Designing a minibinder against an archaeal DUF59 domain

A proline in a Glu-Ile-Pro-Met loop was the most distinctive residue of this site, its ring touched by side chains from two binder helices. The target was a DUF59 domain-containing protein from a Thermoplasmata archaeon, and the binder was a 72-residue helical miniprotein. All structures and binding effects here were computed, and none was tested experimentally.

Target sequence: MSEDVSSPPAAPASAAPPVPADSPGVTGQGGAYAEREANLLAELKKIYDPEIPMNIVDLGLIYGFDWTGDDVVLRMTLTAPGCPVAGILADEIKAALEKVPGVHSAKVDMIWEPPWTPERMSDFAKRQFGYA

Starting binder: SRKEFKREYYELTKELGKKLQEAFENGASPEELKEILEDIKKKYEKLVERFPDYYEKTKGFEETIDFLLRLQ

In silico complex, binder last:
């Protein structure tokens, strides 16, 4: 019985290369920042990738947080390079993160290396898009 | 340089993401998911009719919707 499982991610760009070994899940500083980082992630779960209709946390688009005092830089990516609304999205993310108690300022560092792959998705997201 | 397109398109992508996440959290049926997807696809088609030069940059959104419709 041939069940054709050609159900790639909806991103038209082909599957990205394997994620490099130094591309873990969300990398935070932890310690005194752990509660704030959990609150940042909760806000990020309300923000969606423009192409794949799933929140950016479950898609595995959040790479990490870098703190200087109460100022945070979010490292993240999108499922498709060249997204025409990446700037608008980044502005919305910045505003959302700055609402979290203990955050003085936030910046979004949109990075494209390592490229995102579907393997970064949570088990929930993988089930929605047929990966698990 | 159409700021109008980008604003409308972004709002549409947010509408889809929010509606689908809420539907999944509420245990929506395949039929409910299909209704959401078809409504958003219709809105996307109207947007691209008004701004055809942006189709190539956003067709991945439509392809995602079509893929999800086939899963239902």
């Amino acid at each position: 019985m041939s069940e054709d499982v050609s159900s790639p991610p909806a991103a038209p760009a082909s599957a990205a290369p394997p994620v490099p070994a130094d591309s873990p899940g969300v990398t935070g500083q932890g310690g005194a920042y752990a509660e704030r980082e959990a609150n940042l992630l909760a806000e990020l779960k309300k923000i969606y990738d423009p192409e794949i209709p799933m929140n950016i946390v479950d898609l595995g688009l959040i790479y990490g947080f870098d703190w200087t005092g109460d100022d945070v830089v979010l490292r993240m990516t999108l499922t498709a390079p060249g997204c025409p609304v990446a700037g608008i999205l980044a502005d919305e993310i910045k505003a959302a993160l700055e609402k979290v108690p203990g955050v003085h300022s936030a910046k979004v560092d949109m990075i494209w290396e390592p490229p995102w792959t579907p393997e970064r998705m949570s088990d929930f997201a993988k089930r929605q898009f047929g990966y698990a | 340089s159409r700021k109008e397109f980008k604003r409308e398109y972004y709002e549409l992508t947010k509408e889809l993401g929010k509606k689908l996440q809420e539907a999944f959290e509420n245990g929506a049926s395949p039929e409910e998911l299909k209704e959401i997807l078809e409504d958003i696809k219709k809105k996307y088609e109207k947007l691209v009719e008004r701004f055809p030069d942006y189709y190539e940059k956003t067709k991945g959104f439509e392809e995602t919707i079509d893929f999800l419709l086939r899963l239902q």

That proline was target Pro53. The binder's first helix ran past it, reaching target Val85 and Glu92 toward one end and Phe124 and Gln128 toward the other, while the third helix met Glu51, Pro53 and Phe129. Each candidate carried one mutation and was compared with the parent sequence, meaning the best design up to that point.

The first candidate had glutamine in place of binder Lys6, a first-helix residue that rested against target Val85. The prediction came back equivalent to the parent sequence. Glutamine traded that contact for a hydrogen bond to the backbone of target Pro84, apparently an even exchange, and the mutation was not kept.

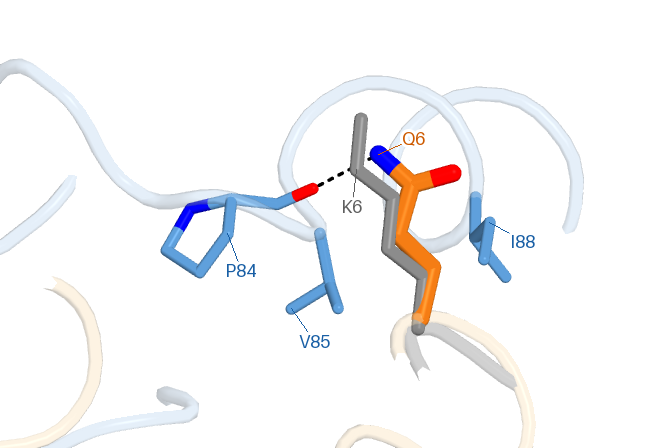
Glutamine (orange) in place of binder Lys6 (gray), with target Pro84, Val85 and Ile88 in blue. Throughout, dashed lines are the polar contacts of just the one model drawn; some don't hold up in repeat predictions, and the text doesn't count them.

Next came leucine in place of binder Lys57, which only grazed target Pro84 from the third helix. Predicted binding strength seemed level with the parent sequence. Leucine made fuller contact with the proline ring, but binder Tyr9 lost touch with target Val85, perhaps cancelling the gain. Lysine stayed.

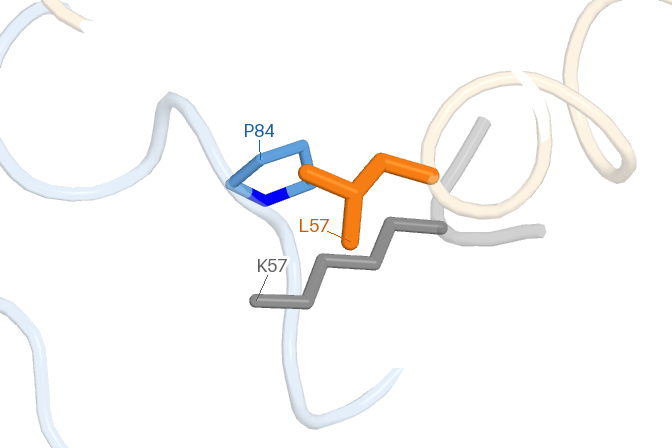
Leucine in place of binder Lys57, beside target Pro84.

Phenylalanine in place of binder Lys6 put an aromatic ring where lysine had met target Val85. Against the parent sequence, it was modelled as about equal and was not adopted. The ring touched both Pro84 and Val85 of the target. With charged, polar and aromatic residues all faring alike, this position looked permissive.

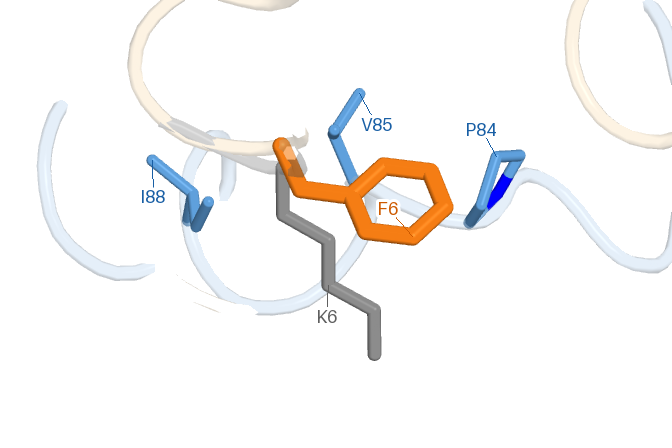
Phenylalanine in place of binder Lys6, with target Pro84, Val85 and Ile88.

Another candidate had tryptophan in place of binder Thr13, which lay against target Pro50 midway along the first helix. Its predicted affinity fell sharply, and it was dropped. The complex could not be modelled with confidence, so there were no reliable new contacts to read. Plausibly, the helix sat too close to the loop to admit an indole ring.

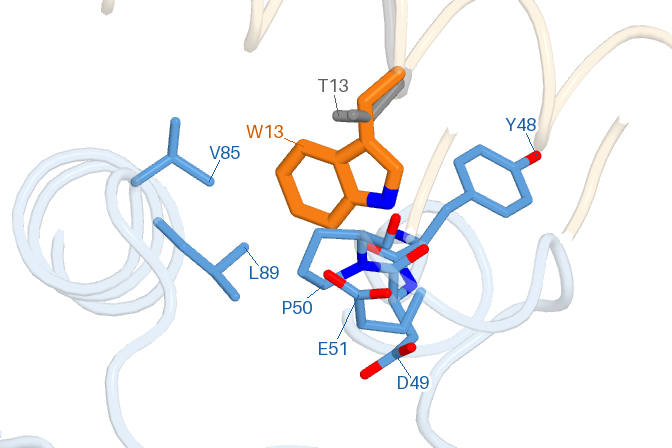
Tryptophan in place of binder Thr13, with target Tyr48 through Glu51, Val85 and Leu89.

Tryptophan in place of binder Gln21 changed a first-helix residue that touched target Tyr48 and hydrogen-bonded to Asn55. This variant was expected to bind far less tightly than the parent sequence. Tryptophan reached target Tyr48, Pro53, Met54, Phe124, Gln128 and Phe129, and bonded to the Pro53 backbone. However, the binder shifted, the Asn55 bond disappeared, and binder Lys18 left Tyr48. The added contacts probably could not repay the loss of the original fit, and glutamine stayed.

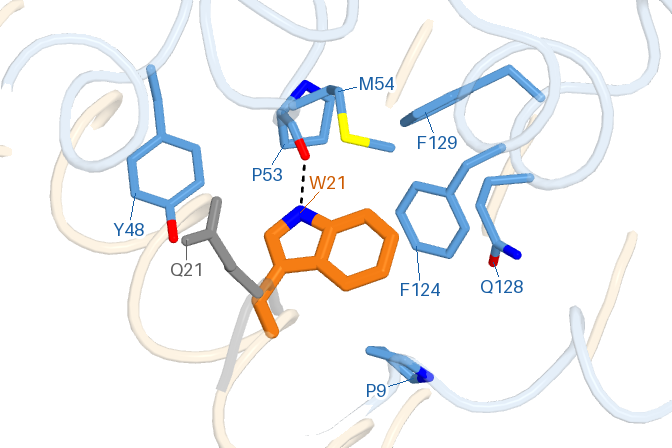
Tryptophan in place of binder Gln21, with target residues including Tyr48, Pro53, Met54, Phe124 and Phe129.

Valine in place of binder Phe67 shortened a third-helix side chain that brushed target Phe129. The computed result was a tie, leaving the parent sequence unchanged. Valine made no consistent contact with the target, suggesting that the ring had contributed little.

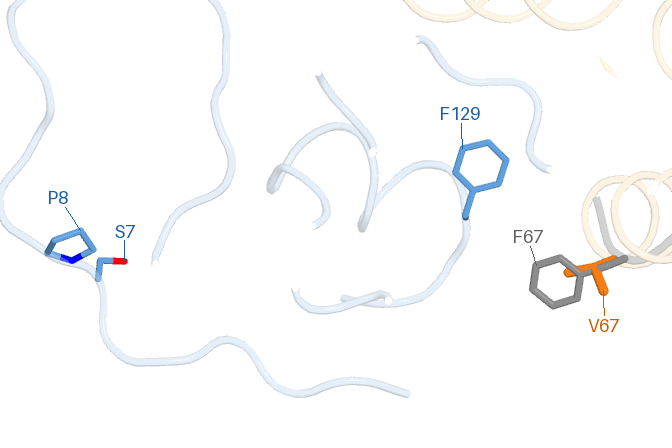
Valine in place of binder Phe67, with target Ser7, Pro8 and Phe129.

Tyrosine in place of binder Thr13 revisited the contact with target Pro50. Predicted binding strength was far lower than for the parent sequence, so threonine remained. Tyrosine touched target Asp49, Pro50 and Val85, and binder Tyr9 gained a hydrogen bond to the Pro50 backbone, but binder Tyr10 lost Val85. Together with the tryptophan result, this suggested too little room for a large aromatic.

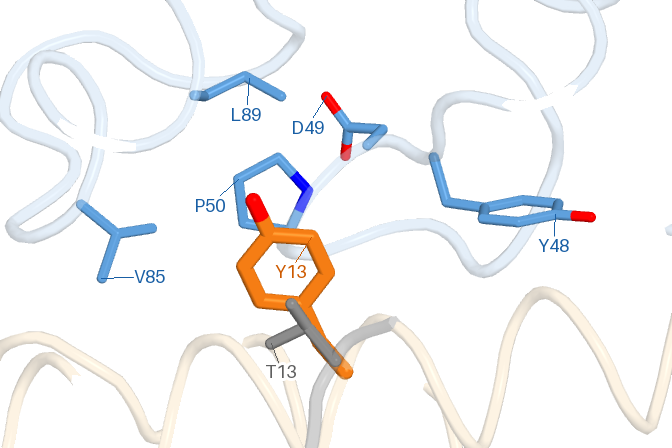
Tyrosine in place of binder Thr13, with target Tyr48, Asp49, Pro50, Val85 and Leu89.

Then came alanine in place of binder Arg7, a first-helix residue in only marginal contact with target Ile88. The two versions were predicted to be equivalent. Alanine was just as peripheral, so the long charged side chain probably did little for the interface. The mutation was not carried forward.

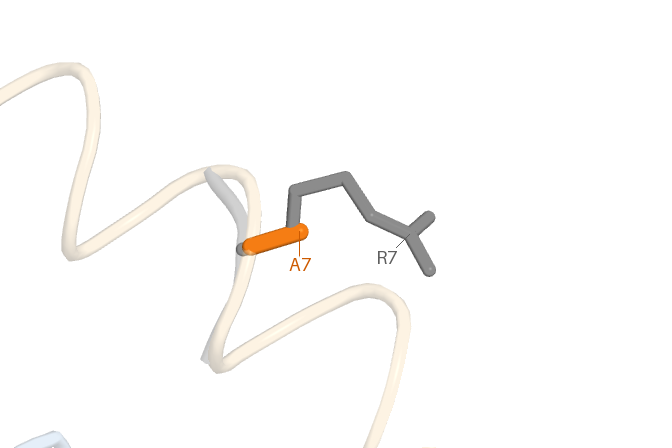
Alanine in place of binder Arg7, with no target residue near enough to be drawn.

Phenylalanine in place of binder Leu20 enlarged a first-helix side chain that sat against target Pro53. Modelled affinity decreased, and the candidate was set aside. The ring kept Pro53 and added target Gln128, while binder Gln21 gained target Met54 and Phe124, and binder Glu25 also reached Phe124. Those contacts did not explain the decline, though crowding over the proline was one possibility.

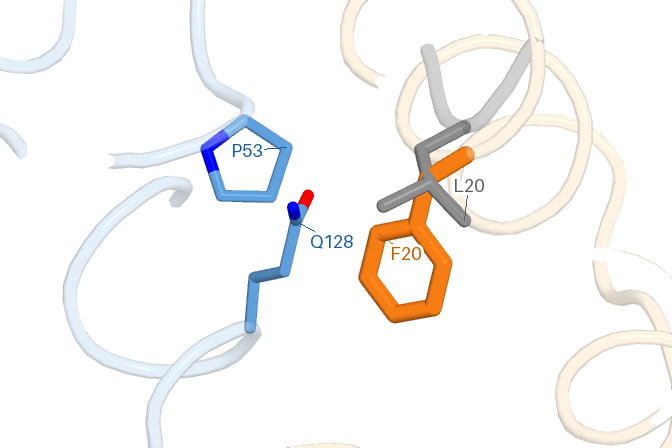
Phenylalanine in place of binder Leu20, with target Pro53 and Gln128.

The next candidate had valine in place of binder Lys18, which leaned on target Tyr48 from the first helix. It was expected to bind about as well as the parent sequence and was not retained. Valine also touched the tyrosine, so this contact seemed to depend on some nonpolar surface more than on charge.

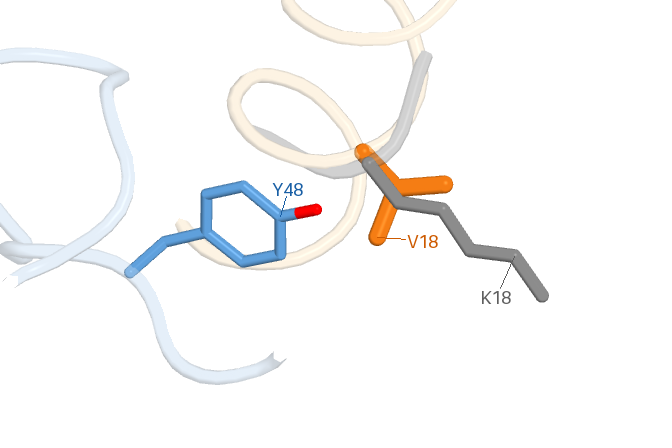
Valine in place of binder Lys18, beside target Tyr48.

Glycine in place of binder Lys14 changed the first-helix residue that formed a salt bridge with target Glu92. The prediction came back worse than for the parent sequence, so lysine stayed. The bridge was gone, leaving only a faint contact with target Tyr48. Losing the charge pair was a likely cause, but glycine also tends to destabilize helices, and this candidate could not separate the two effects.

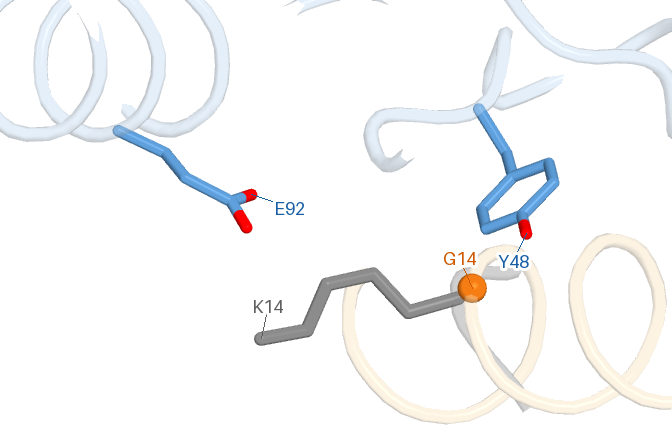
Glycine in place of binder Lys14, with target Tyr48 and Glu92.

Phenylalanine in place of binder Thr64 altered a third-helix residue that touched target Pro53 and hydrogen-bonded to the Glu51 backbone. Predicted binding strength was lower than for the parent sequence, and the mutation was discarded. The ring met target Ile52, Pro53 and Phe129 but could not make the hydrogen bond, and binder Leu68 lost Pro53. Bulk that displaced a neighbor may have mattered as much as the missing hydroxyl.

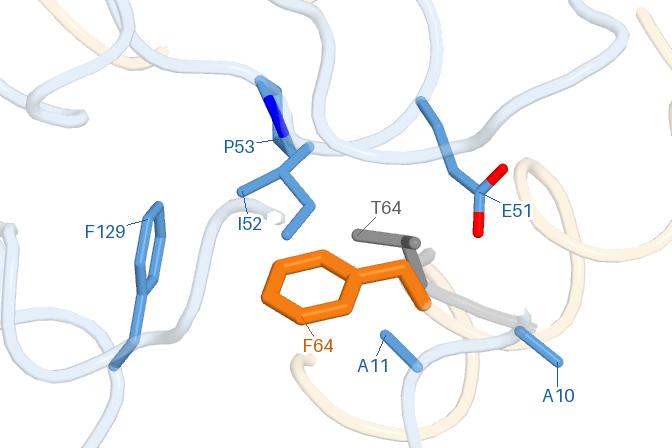
Phenylalanine in place of binder Thr64, with target residues including Glu51, Ile52, Pro53 and Phe129.

One helical turn along, tryptophan in place of binder Leu68 changed a residue that touched both Pro53 and Phe129 of the target. Against the parent sequence, it was modelled as much weaker, so leucine remained. Tryptophan met target Gln128 and Phe129 but no longer Pro53, presumably because it was too large to settle where leucine had fitted.

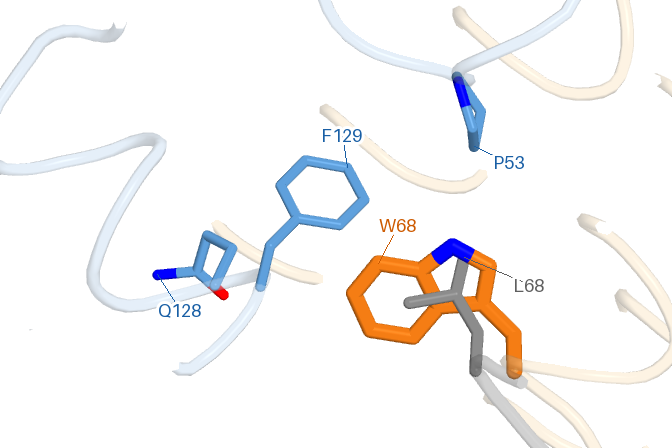
Tryptophan in place of binder Leu68, with target Pro53, Gln128 and Phe129.

Valine in place of binder Leu20 shortened the side chain lying against target Pro53. Predicted affinity increased, and this candidate became the parent sequence. Valine kept the proline contact, while binder Gln21 gained target Met54, binder Phe24 gained Phe129, and binder Glu25 gained Phe124. The Gln21 and Glu25 contacts had also appeared with phenylalanine here, so they alone could not account for the improvement. More likely, the smaller residue let this end of the helix sit more comfortably on the target.

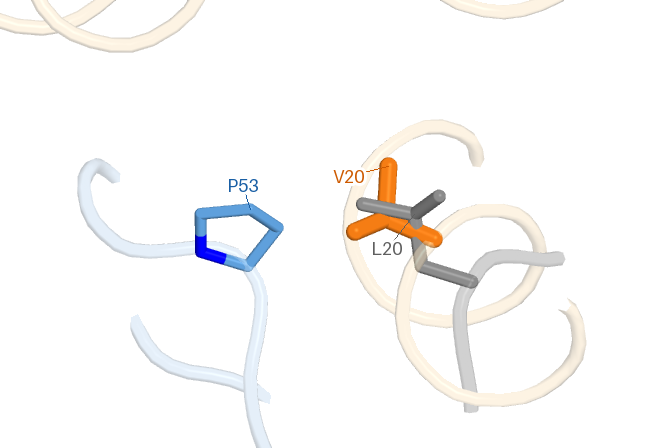
Valine in place of binder Leu20, beside target Pro53.

On that background came alanine in place of binder Gly60, a third-helix residue that scarcely reached target Glu51. This variant was expected to bind less tightly than the parent sequence and was dropped. Alanine made firmer contact with Glu51, and binder Phe67 met target Phe129, but binder Lys6 lost Val85 and the salt bridge from binder Lys14 to Glu92 broke. Even a methyl group may have been enough to nudge the binder and disturb distant contacts.

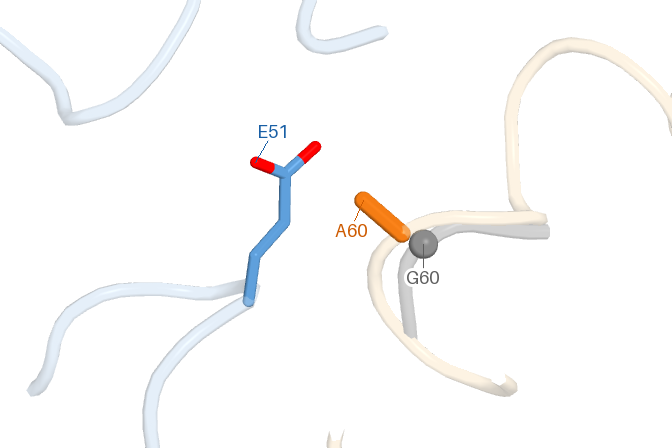
Alanine in place of binder Gly60, beside target Glu51.

Another candidate had tyrosine in place of binder Gln21, which by now touched target Tyr48, Met54 and Asn55 and hydrogen-bonded to both the side chain and backbone of Asn55. The prediction came back far worse than for the parent sequence, so glutamine stayed. Tyrosine kept only Tyr48, while binder Lys6 and Glu25 lost target Val85 and Phe124, respectively. As with tryptophan, a bulky ring seemed a poor substitute for a slim amide that could pair with Asn55.

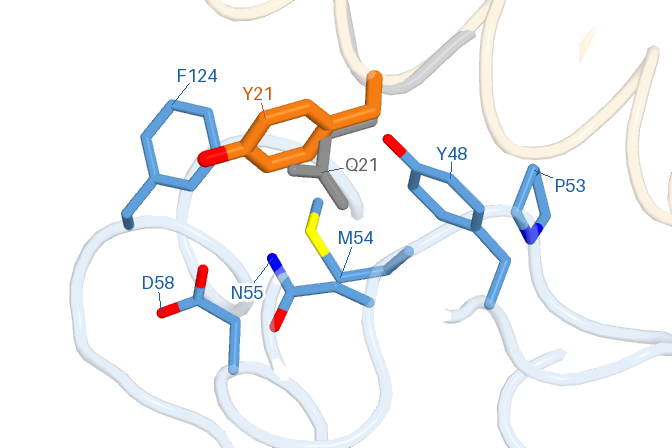
Tyrosine in place of binder Gln21, with the old binder laid onto the new pose and target residues including Tyr48, Met54 and Asn55.

Alanine in place of binder Leu16 trimmed another first-helix side chain that touched target Pro53. Predicted binding strength was higher than for the parent sequence, and the mutation was kept. Alanine only skimmed the proline. Binder Phe61 gained target Glu51, and binder Thr64 moved to Ile52, giving up Pro53 and Glu51, hydrogen bond included. That bond was evidently dispensable in this setting. The contacts gave no clear reason for the gain, though less bulk may have let the loop settle between the helices.

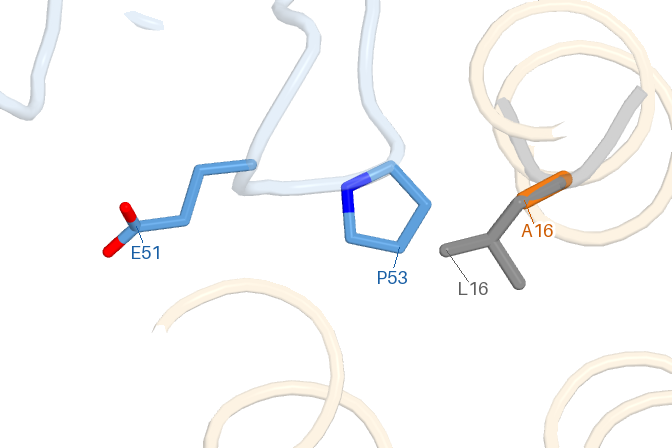
Alanine in place of binder Leu16, with target Glu51 and Pro53.

The best design overall therefore carried valine in place of Leu20 and alanine in place of Leu16. It was predicted to bind better than the starting design, with a confidently modelled interface.

Final binder: SRKEFKREYYELTKEAGKKVQEAFENGASPEELKEILEDIKKKYEKLVERFPDYYEKTKGFEETIDFLLRLQ

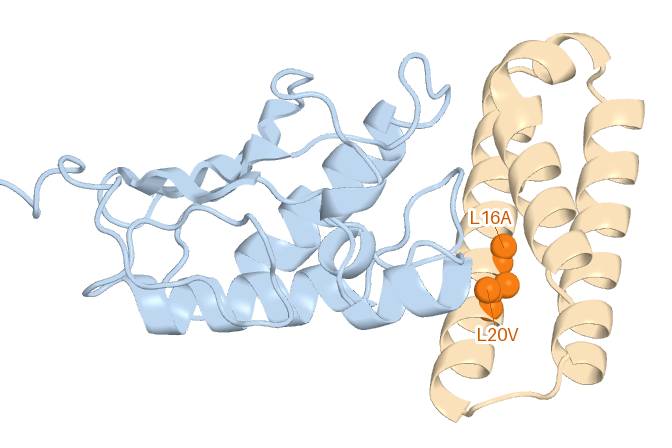
The final complex, with the target in pale blue, the binder in pale orange and the mutated side chains as orange spheres.

Overall, the predictions favored modest side chains around target Pro50 and Pro53: threonine at binder positions 13 and 64, alanine at 16, valine at 20 and leucine at 68, with glycine at 60 beside target Glu51. They also favored glutamine at binder position 21 to pair with target Asn55, and lysine at 14 opposite Glu92. Binder Tyr9 and Tyr10 covered the target's Pro84, Val85, Ile88 and Leu89, and binder Phe24 covered Met54, Phe124, Gln128 and Phe129, though these three aromatics were never varied. Binder positions 6, 7, 18, 57 and 67 tolerated the substitutions tried without a predicted gain.

The main thing to avoid was added bulk against the central loop. Every aromatic introduced at binder position 13, 20, 21, 64 or 68 lowered predicted binding, even when it touched more of the target. The models preferred a compact surface over the prolines, with the polar links to target Asn55 and Glu92 left intact.